User: Which surface of the target, a gamma-glutamylcyclotransferase from Rhizobiaceae, does the binder cover? Here are the sequences.

Target: MDLTQMMERCPGATLVGFGYLPDHVLCFPRRSKNRGCGVSSVEPKIGHDTWGIVWKLSEADLAALDKSEGYRRDRDPTANAYNRITVTINLNGRQLETETYVASPQEGSHLPNSAYLKHLRDGASHHGLPEAYQSFLAALPDDQSTL

Starting minibinder, 63 residues: NPEYSEAFLEKLKAKAIAFIKRMRANGRPQEIMQMLMALQRASKGDPKLRKVFIDVLKFYENN

This is the structural model for those sequences.
């Protein structure tokens, strides 16, 4: 979904590869009404890496993506569903400054459903991401879990 | 860029899909990303080849 959706939203996007954001952990700080479950973001946590797909975007594609993620620079960040920030990632052993979206948190507990986690886990397996990251994803609770 | 026949495009798509399956079976999923990047680069400026890339990408993502 992420790859296909990106090509639909940003026709000029160029696939660069997989990279990781050091000292950040995957989290689910808000709910998507359309999905009916928690949706992913990242938050700082020393010793954790969060893996993702890296794209090269034109300015026009980035503007379209901002709109899709509910990010507007000209207002209070708490009014945005997601906020775009600049981070440094590792791509194939090289450090690279890039943009990522971080969800504005909502109060309460927000857990992903099993289908959402299956997509994350299948994606990590399909891309051959590190076993430690795949094990982390496998241990995540869904909205039916007591953990 | 020269135009490609429909037969060539379907064969290219089938070969890309077979490569994805083979690399997964051989425990070499990193090779798939390299192929996808190369296919996208080759598709630049060719709408028919770009459709092949998108179709292969959909297969890769949805399995």
């Amino acid at each position: 979904m992420d790859l296909t959706q990106m090509m639909e939203r940003c026709p000029g996007a160029t696939l660069v590869g997989f990279g990781y954001l050091p000292d950040h952990v995957l989290c689910f700080p808000r709910r998507s009404k359309n999905r009916g479950c928690g949706v992913s973001s990242v938050e700082p946590k020393i010793g954790h890496d969060t893996w993702g797909i890296v794209w090269k975007l034109s300015e026009a594609d980035l503007a379209a993506l901002d709109k899709s993620e509910g990010y507007r620079r000209d207002r209070d960040p708490t009014a945005n569903a997601y906020n775009r920030i600049t981070v440094t990632i590792n791509l194939n052993g090289r450090q690279l400054e890039t943009e990522t979206y971080v969800a504005s948190p909502q109060e309460g507990s927000h857990l992903p459903n099993s289908a959402y986690l299956k997509h994350l886990r299948d994606g990590a397996s399909h891309h051959g991401l590190p076993e430690a990251y795949q094990s982390f994803l496998a241990a995540l609770p869904d909205d039916q879990s007591t953990l | 860029n020269p135009e490609y026949s429909e037969a060539f495009l379907e064969k290219l798509k089938a070969k890309a899909i077979a490569f994805i399956k083979r690399m997964r079976a051989n425990g070499r999923p990193q090779e798939i990303m390299q192929m996808l990047m190369a296919l996208q680069r080759a598709s630049k400026g060719d709408p028919k080849l770009r459709k092949v890339f998108i179709d292969v990408l959909k297969f890769y993502e949805n399995n």

Expert: The site spans the target's N-terminal helix around Leu3 and Met7, a strand from Thr14 to Phe18, a helical stretch from Ser125 to His127, and nearby loops. The starting design has no dependable placement on it. All structures and outcomes here are computed predictions, with no experimental confirmation.

User: Is the mutant with binder replacements P29Q, L36F, R50I and E61A worth synthesizing for tighter binding?

Expert: No, it is predicted to bind worse. Neither version docks convincingly, so contacts cannot explain the difference. The starting design remains the incumbent, the best so far.

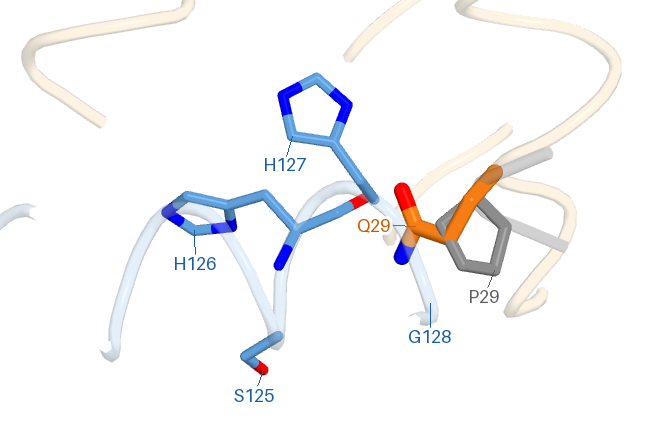
P29Q near target Ser125 to Gly128, with the old side chain gray, the new one orange and target residues blue. These views use one predicted model apiece and draw its polar contacts as dashes; only those that persist from model to model count as bonds in the text.

User: Is the E61D mutant worse at binding than the incumbent?

Expert: No, it is predicted to be better and becomes the incumbent. A defined pose appears, with Asp61, in the binder's third helix, packing against target Asp2 and Leu3. It hydrogen-bonds to the backbone of Leu3 and Thr4, to Thr4's side chain and, through its own backbone, to His126. The shorter carboxylate probably suits the exposed amides at the start of the target's helix, despite Asp2's like charge.

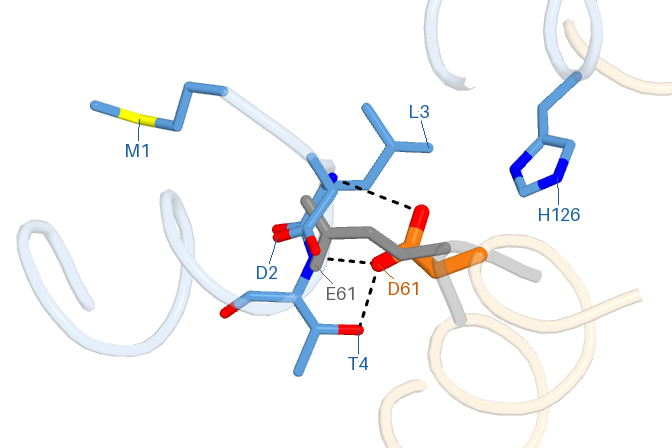
E61D beside target Met1 to Thr4 and His126.

User: Claim: the mutant with P29I, L36P, F53L and Y60I is a better binder than the incumbent. Agree or disagree?

Expert: Disagree; predicted binding is far worse, and the pose dissolves. In the incumbent, binder Pro29 rests on target Gly128, Leu36 grazes Leu3 and Leu15, Phe53 meets Met7, and Tyr60 packs on Leu3 and His127 while hydrogen-bonding to His126 and His127. Losing that tyrosine or putting proline into the second helix could hurt, but the effects are not separated.

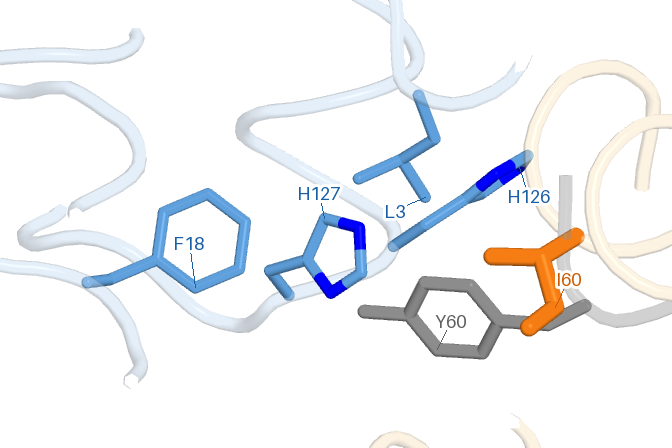
Y60I near target Leu3, Phe18, His126 and His127.

User: Is M37V worth making if I want tighter binding?

Expert: Yes, the prediction favors it, and it is carried forward. Valine, in the binder's second helix, packs on target Leu15 and Val16 just as methionine does. Elsewhere, binder Arg24 and Tyr60 gain contacts with His126, and Leu57 with Thr4, while Phe53 and Ile54 leave Met7 and Arg50 releases Pro11. The compact side chain may let the binder settle differently against the strand.

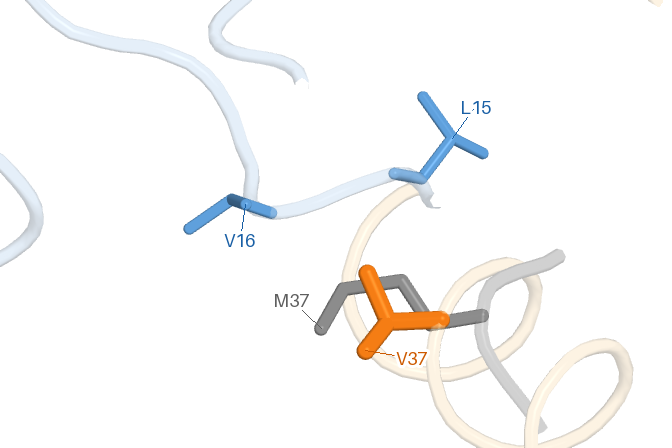
M37V against target Leu15 and Val16.

User: Does P29Q on its own bind worse than the incumbent?

Expert: No, it is modelled as better and takes over. Where proline touches target Gly128, glutamine packs on Phe18 and His127 and hydrogen-bonds to the His126 backbone, plausibly thanks to its longer reach and amide tip. Binder Arg24 also engages His126 more closely, though Leu57 and Asp61 stop packing on Thr4. The first mutant includes this same replacement, so a losing combination can hide a useful change.

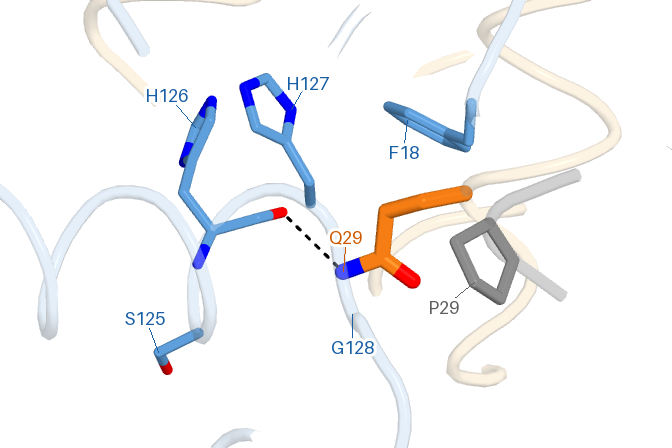
P29Q beside target Phe18 and Ser125 to Gly128.

User: Claim: combining R24G, Q29R, Q30S and D61K improves binding. Agree?

Expert: Disagree; it is computed to be far worse, with no reliable pose. The replacements remove side chains that hydrogen-bond to the target: Arg24 and Gln29 to His126, Gln30 to Asn92, and Asp61 to Leu3 and Thr4. Lysine seems ill suited to the amides at a helix start, though it cannot be blamed alone.

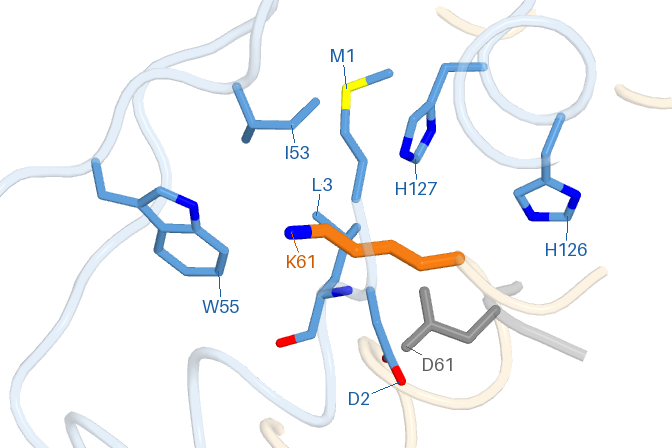
D61K, with the mutant laid onto the incumbent's pose, near target Met1 to Leu3, His126 and His127.

User: Is R50M worth synthesizing for tighter binding?

Expert: Probably not; predicted binding looks unchanged, so the incumbent stays. Arg50, in the binder's third helix, has its hydrogen bond to the target's Pro11 backbone back in the incumbent, whereas methionine makes no lasting contact. That bond apparently adds little.

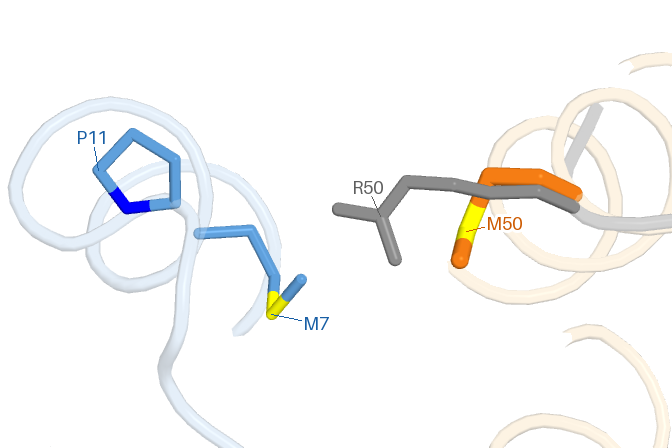
R50M near target Met7 and Pro11.

User: Is the Y60H mutant a worse binder than the incumbent?

Expert: Yes, far worse in the prediction. Histidine keeps tyrosine's packing and backbone hydrogen bond with target His126, but loses the packing on Leu3 and His127 and the hydrogen bond to His127. Binder Arg24 also lets go of His126, while Gln29 picks up Gly128. The smaller ring probably cannot bridge the target's two helical patches.

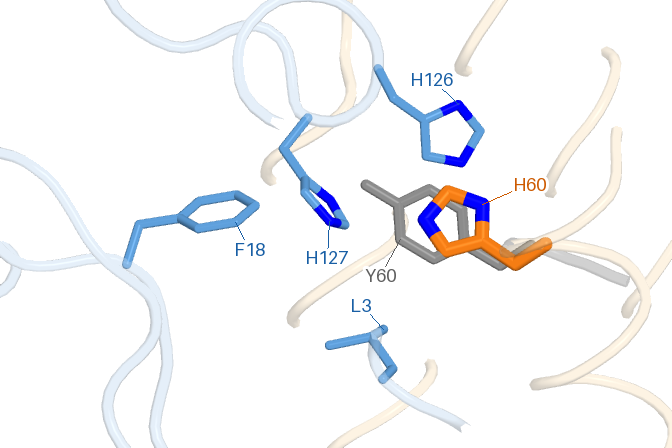
Y60H among target Leu3, Phe18, His126 and His127.

User: Claim: the mutant with I17M, R24I, V37I and N63Q beats the incumbent. Agree or disagree?

Expert: Agree, it is expected to bind better and becomes the incumbent. Ile37 keeps the packing on target Leu15 and Val16, and binder Leu36 now packs on Leu15 too. Position 17 stays off the interface, 63 still only brushes His126, and Ile24 gives up arginine's contacts with His126. Fuller hydrophobic coverage of the strand may help, but no single replacement can take the credit.

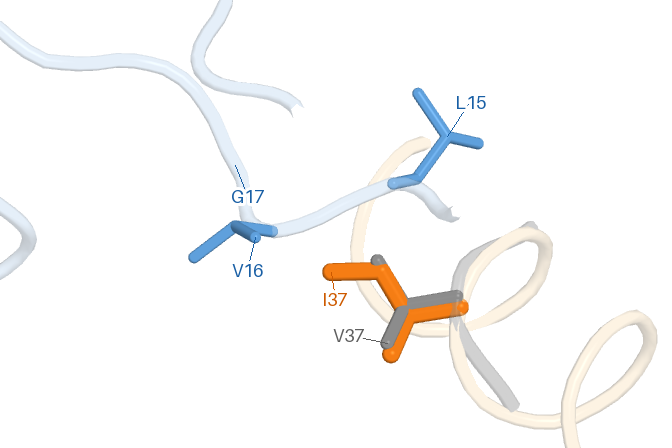
V37I against target Leu15, Val16 and Gly17.

User: Would R28E be worth making for tighter binding?

Expert: Probably not; the computed binding is about the same. This binder loop position makes no stable target contact with either charge, which may be why the reversal is tolerated. Arg28 stays.

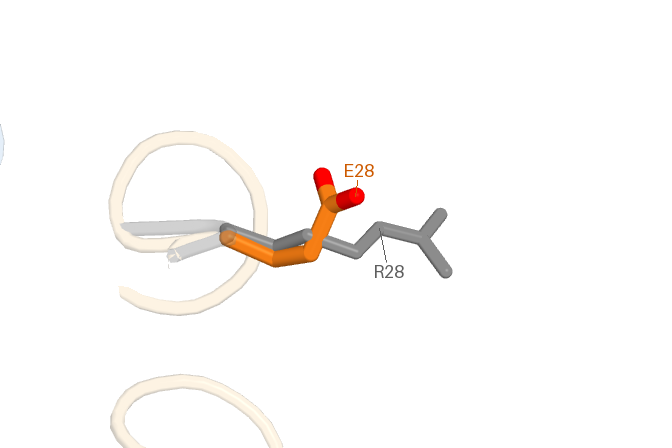
R28E, with no target residue close enough to draw.

User: Is L57N worse at binding than the incumbent?

Expert: Yes, it is predicted to be far worse, and no trustworthy pose remains. Leu57, in the binder's third helix, packs on target Leu3 and Met7. Asparagine is similar in size but polar, and this greasy patch likely offers its amide no partner.

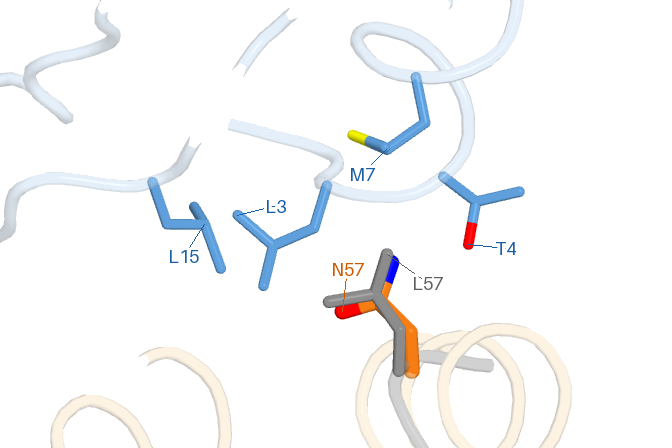
L57N near target Leu3, Thr4, Met7 and Leu15.

User: Claim: L57V is a better binder than the incumbent. Agree?

Expert: Disagree; the two are modelled as about equal, so leucine stays. Valine retains the packing on target Leu3 and Met7, while binder Phe53 regains Met7 and Arg50 loses Pro11. Taken with asparagine, this suggests that hydrophobic character matters more here than exact size.

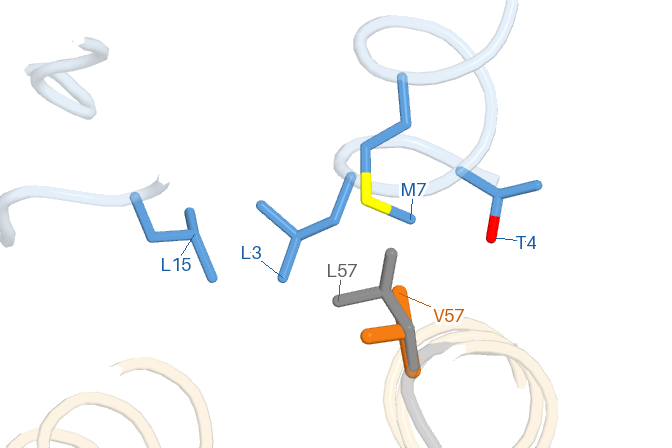
L57V near target Leu3, Thr4, Met7 and Leu15.

User: Is S43A worth synthesizing if my goal is tighter binding?

Expert: Probably not; no real change is predicted. Neither serine nor alanine at this spot in the binder's second helix holds a contact with the target. The incumbent stands.

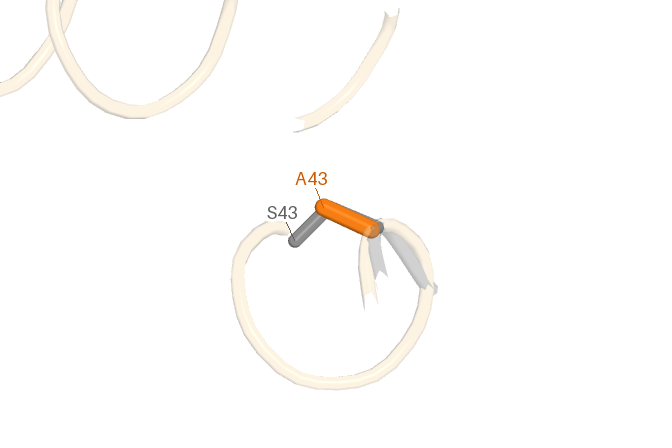
S43A, with no target residue within drawing range.

User: Is the mutant with Q29M, F53L, L57M and D61E worse than the incumbent?

Expert: Yes, predicted binding is far worse, without a credible pose. Methionine cannot reproduce Gln29's hydrogen bond to the target's His126 backbone, and Leu57's fit on Leu3 and Met7 is altered, while Phe53 only skims Leu15 to begin with. Asp61, by now bonded to the backbone from Asp2 to Thr4, reverts to glutamate. The earlier gain from E61D makes that reversal a suspect, though it is not isolated here.

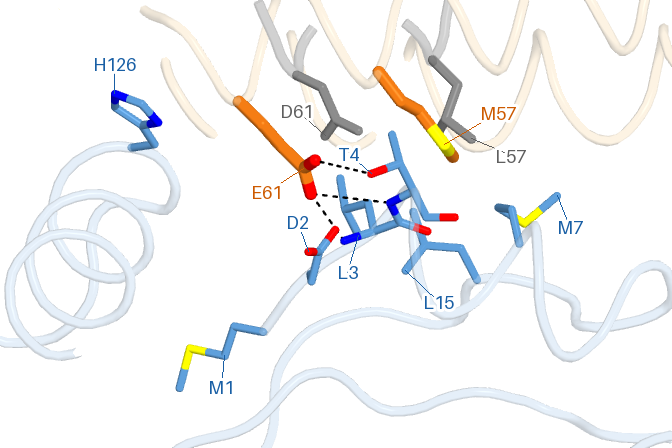
D61E and L57M near target Met1 to Thr4, Met7, Leu15 and His126.

User: Claim: Q29K, Q30R, F53R and L57M together improve on the incumbent. Agree or disagree?

Expert: Disagree; the mutant is expected to bind far worse and has no settled pose. Positive charges displace the glutamines that hydrogen-bond to target His126 and Asn92, another lands near hydrophobic Leu15, and the packing residue at 57 changes. Any of these could contribute.

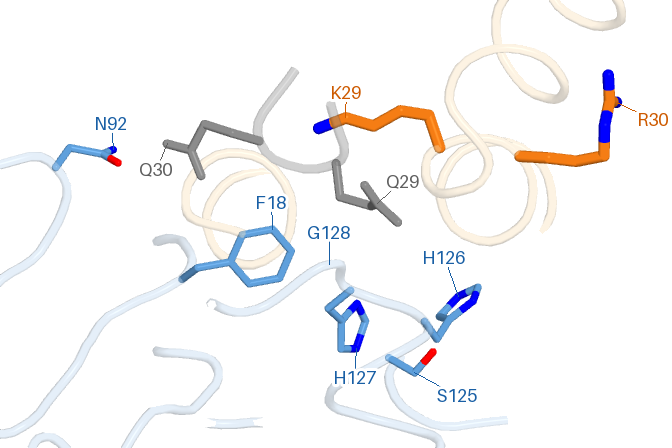
Q29K and Q30R, with the mutant laid onto the incumbent's pose, near target Phe18, Asn92 and Ser125 to Gly128.

User: Is M33Q worth making for tighter binding?

Expert: No, it is predicted to bind far worse. Met33, in the binder's second helix, lies across target Leu15, Gly17 and Phe18. Glutamine keeps only Phe18 of these and adds a hydrogen bond to the His127 backbone. Binder Gln29 also loses Phe18, Leu36 loses Leu15, and Gln40 loses its bond to Ala13. The new polar contact apparently cannot repay the lost nonpolar packing.

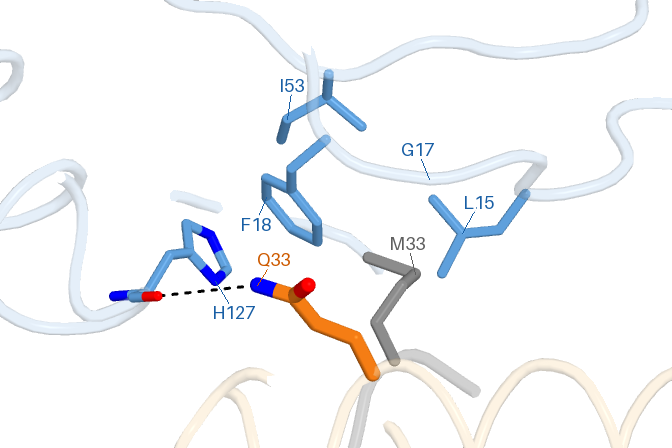
M33Q near target Leu15, Gly17, Phe18, Ile53 and His127.

User: Which design is best overall, and what does this target want?

Expert: The best carries I17M, R24I, P29Q, M37I, E61D and N63Q. It has a confident modelled interface and is predicted to bind far better than the start.

Its sequence is: NPEYSEAFLEKLKAKAMAFIKRMIANGRQQEIMQMLIALQRASKGDPKLRKVFIDVLKFYDNQ

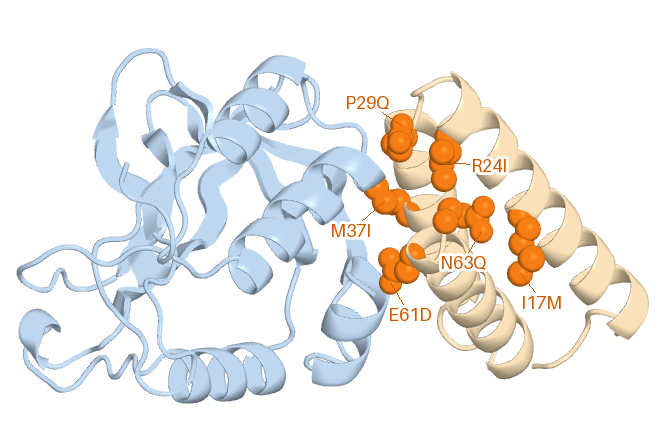
The final complex, with the target pale blue, the binder pale orange and side chains that differ from the start as orange spheres.

The predictions favor a hydrophobic center with polar anchors around it. On the binder's second helix, that means Met33, Leu36 and a branched nonpolar residue at 37 covering the target's Leu15 to Phe18. Gln29 reaches the His126 backbone, while Gln30 bonds to Asn92 and Gln40 to the backbone of Ala13 and Leu15, though those two are not tested singly.

On the third helix, they favor leucine or valine at 57 against target Leu3 and Met7, tyrosine at 60 bridging Leu3 and His127, and aspartate at 61 capping the target's N-terminal helix. Binder positions 28, 43 and 50 tolerate the replacements tried. The changes to avoid, by these predictions, are polar amides at 33 or 57, the smaller histidine ring at 60, and the longer glutamate at 61.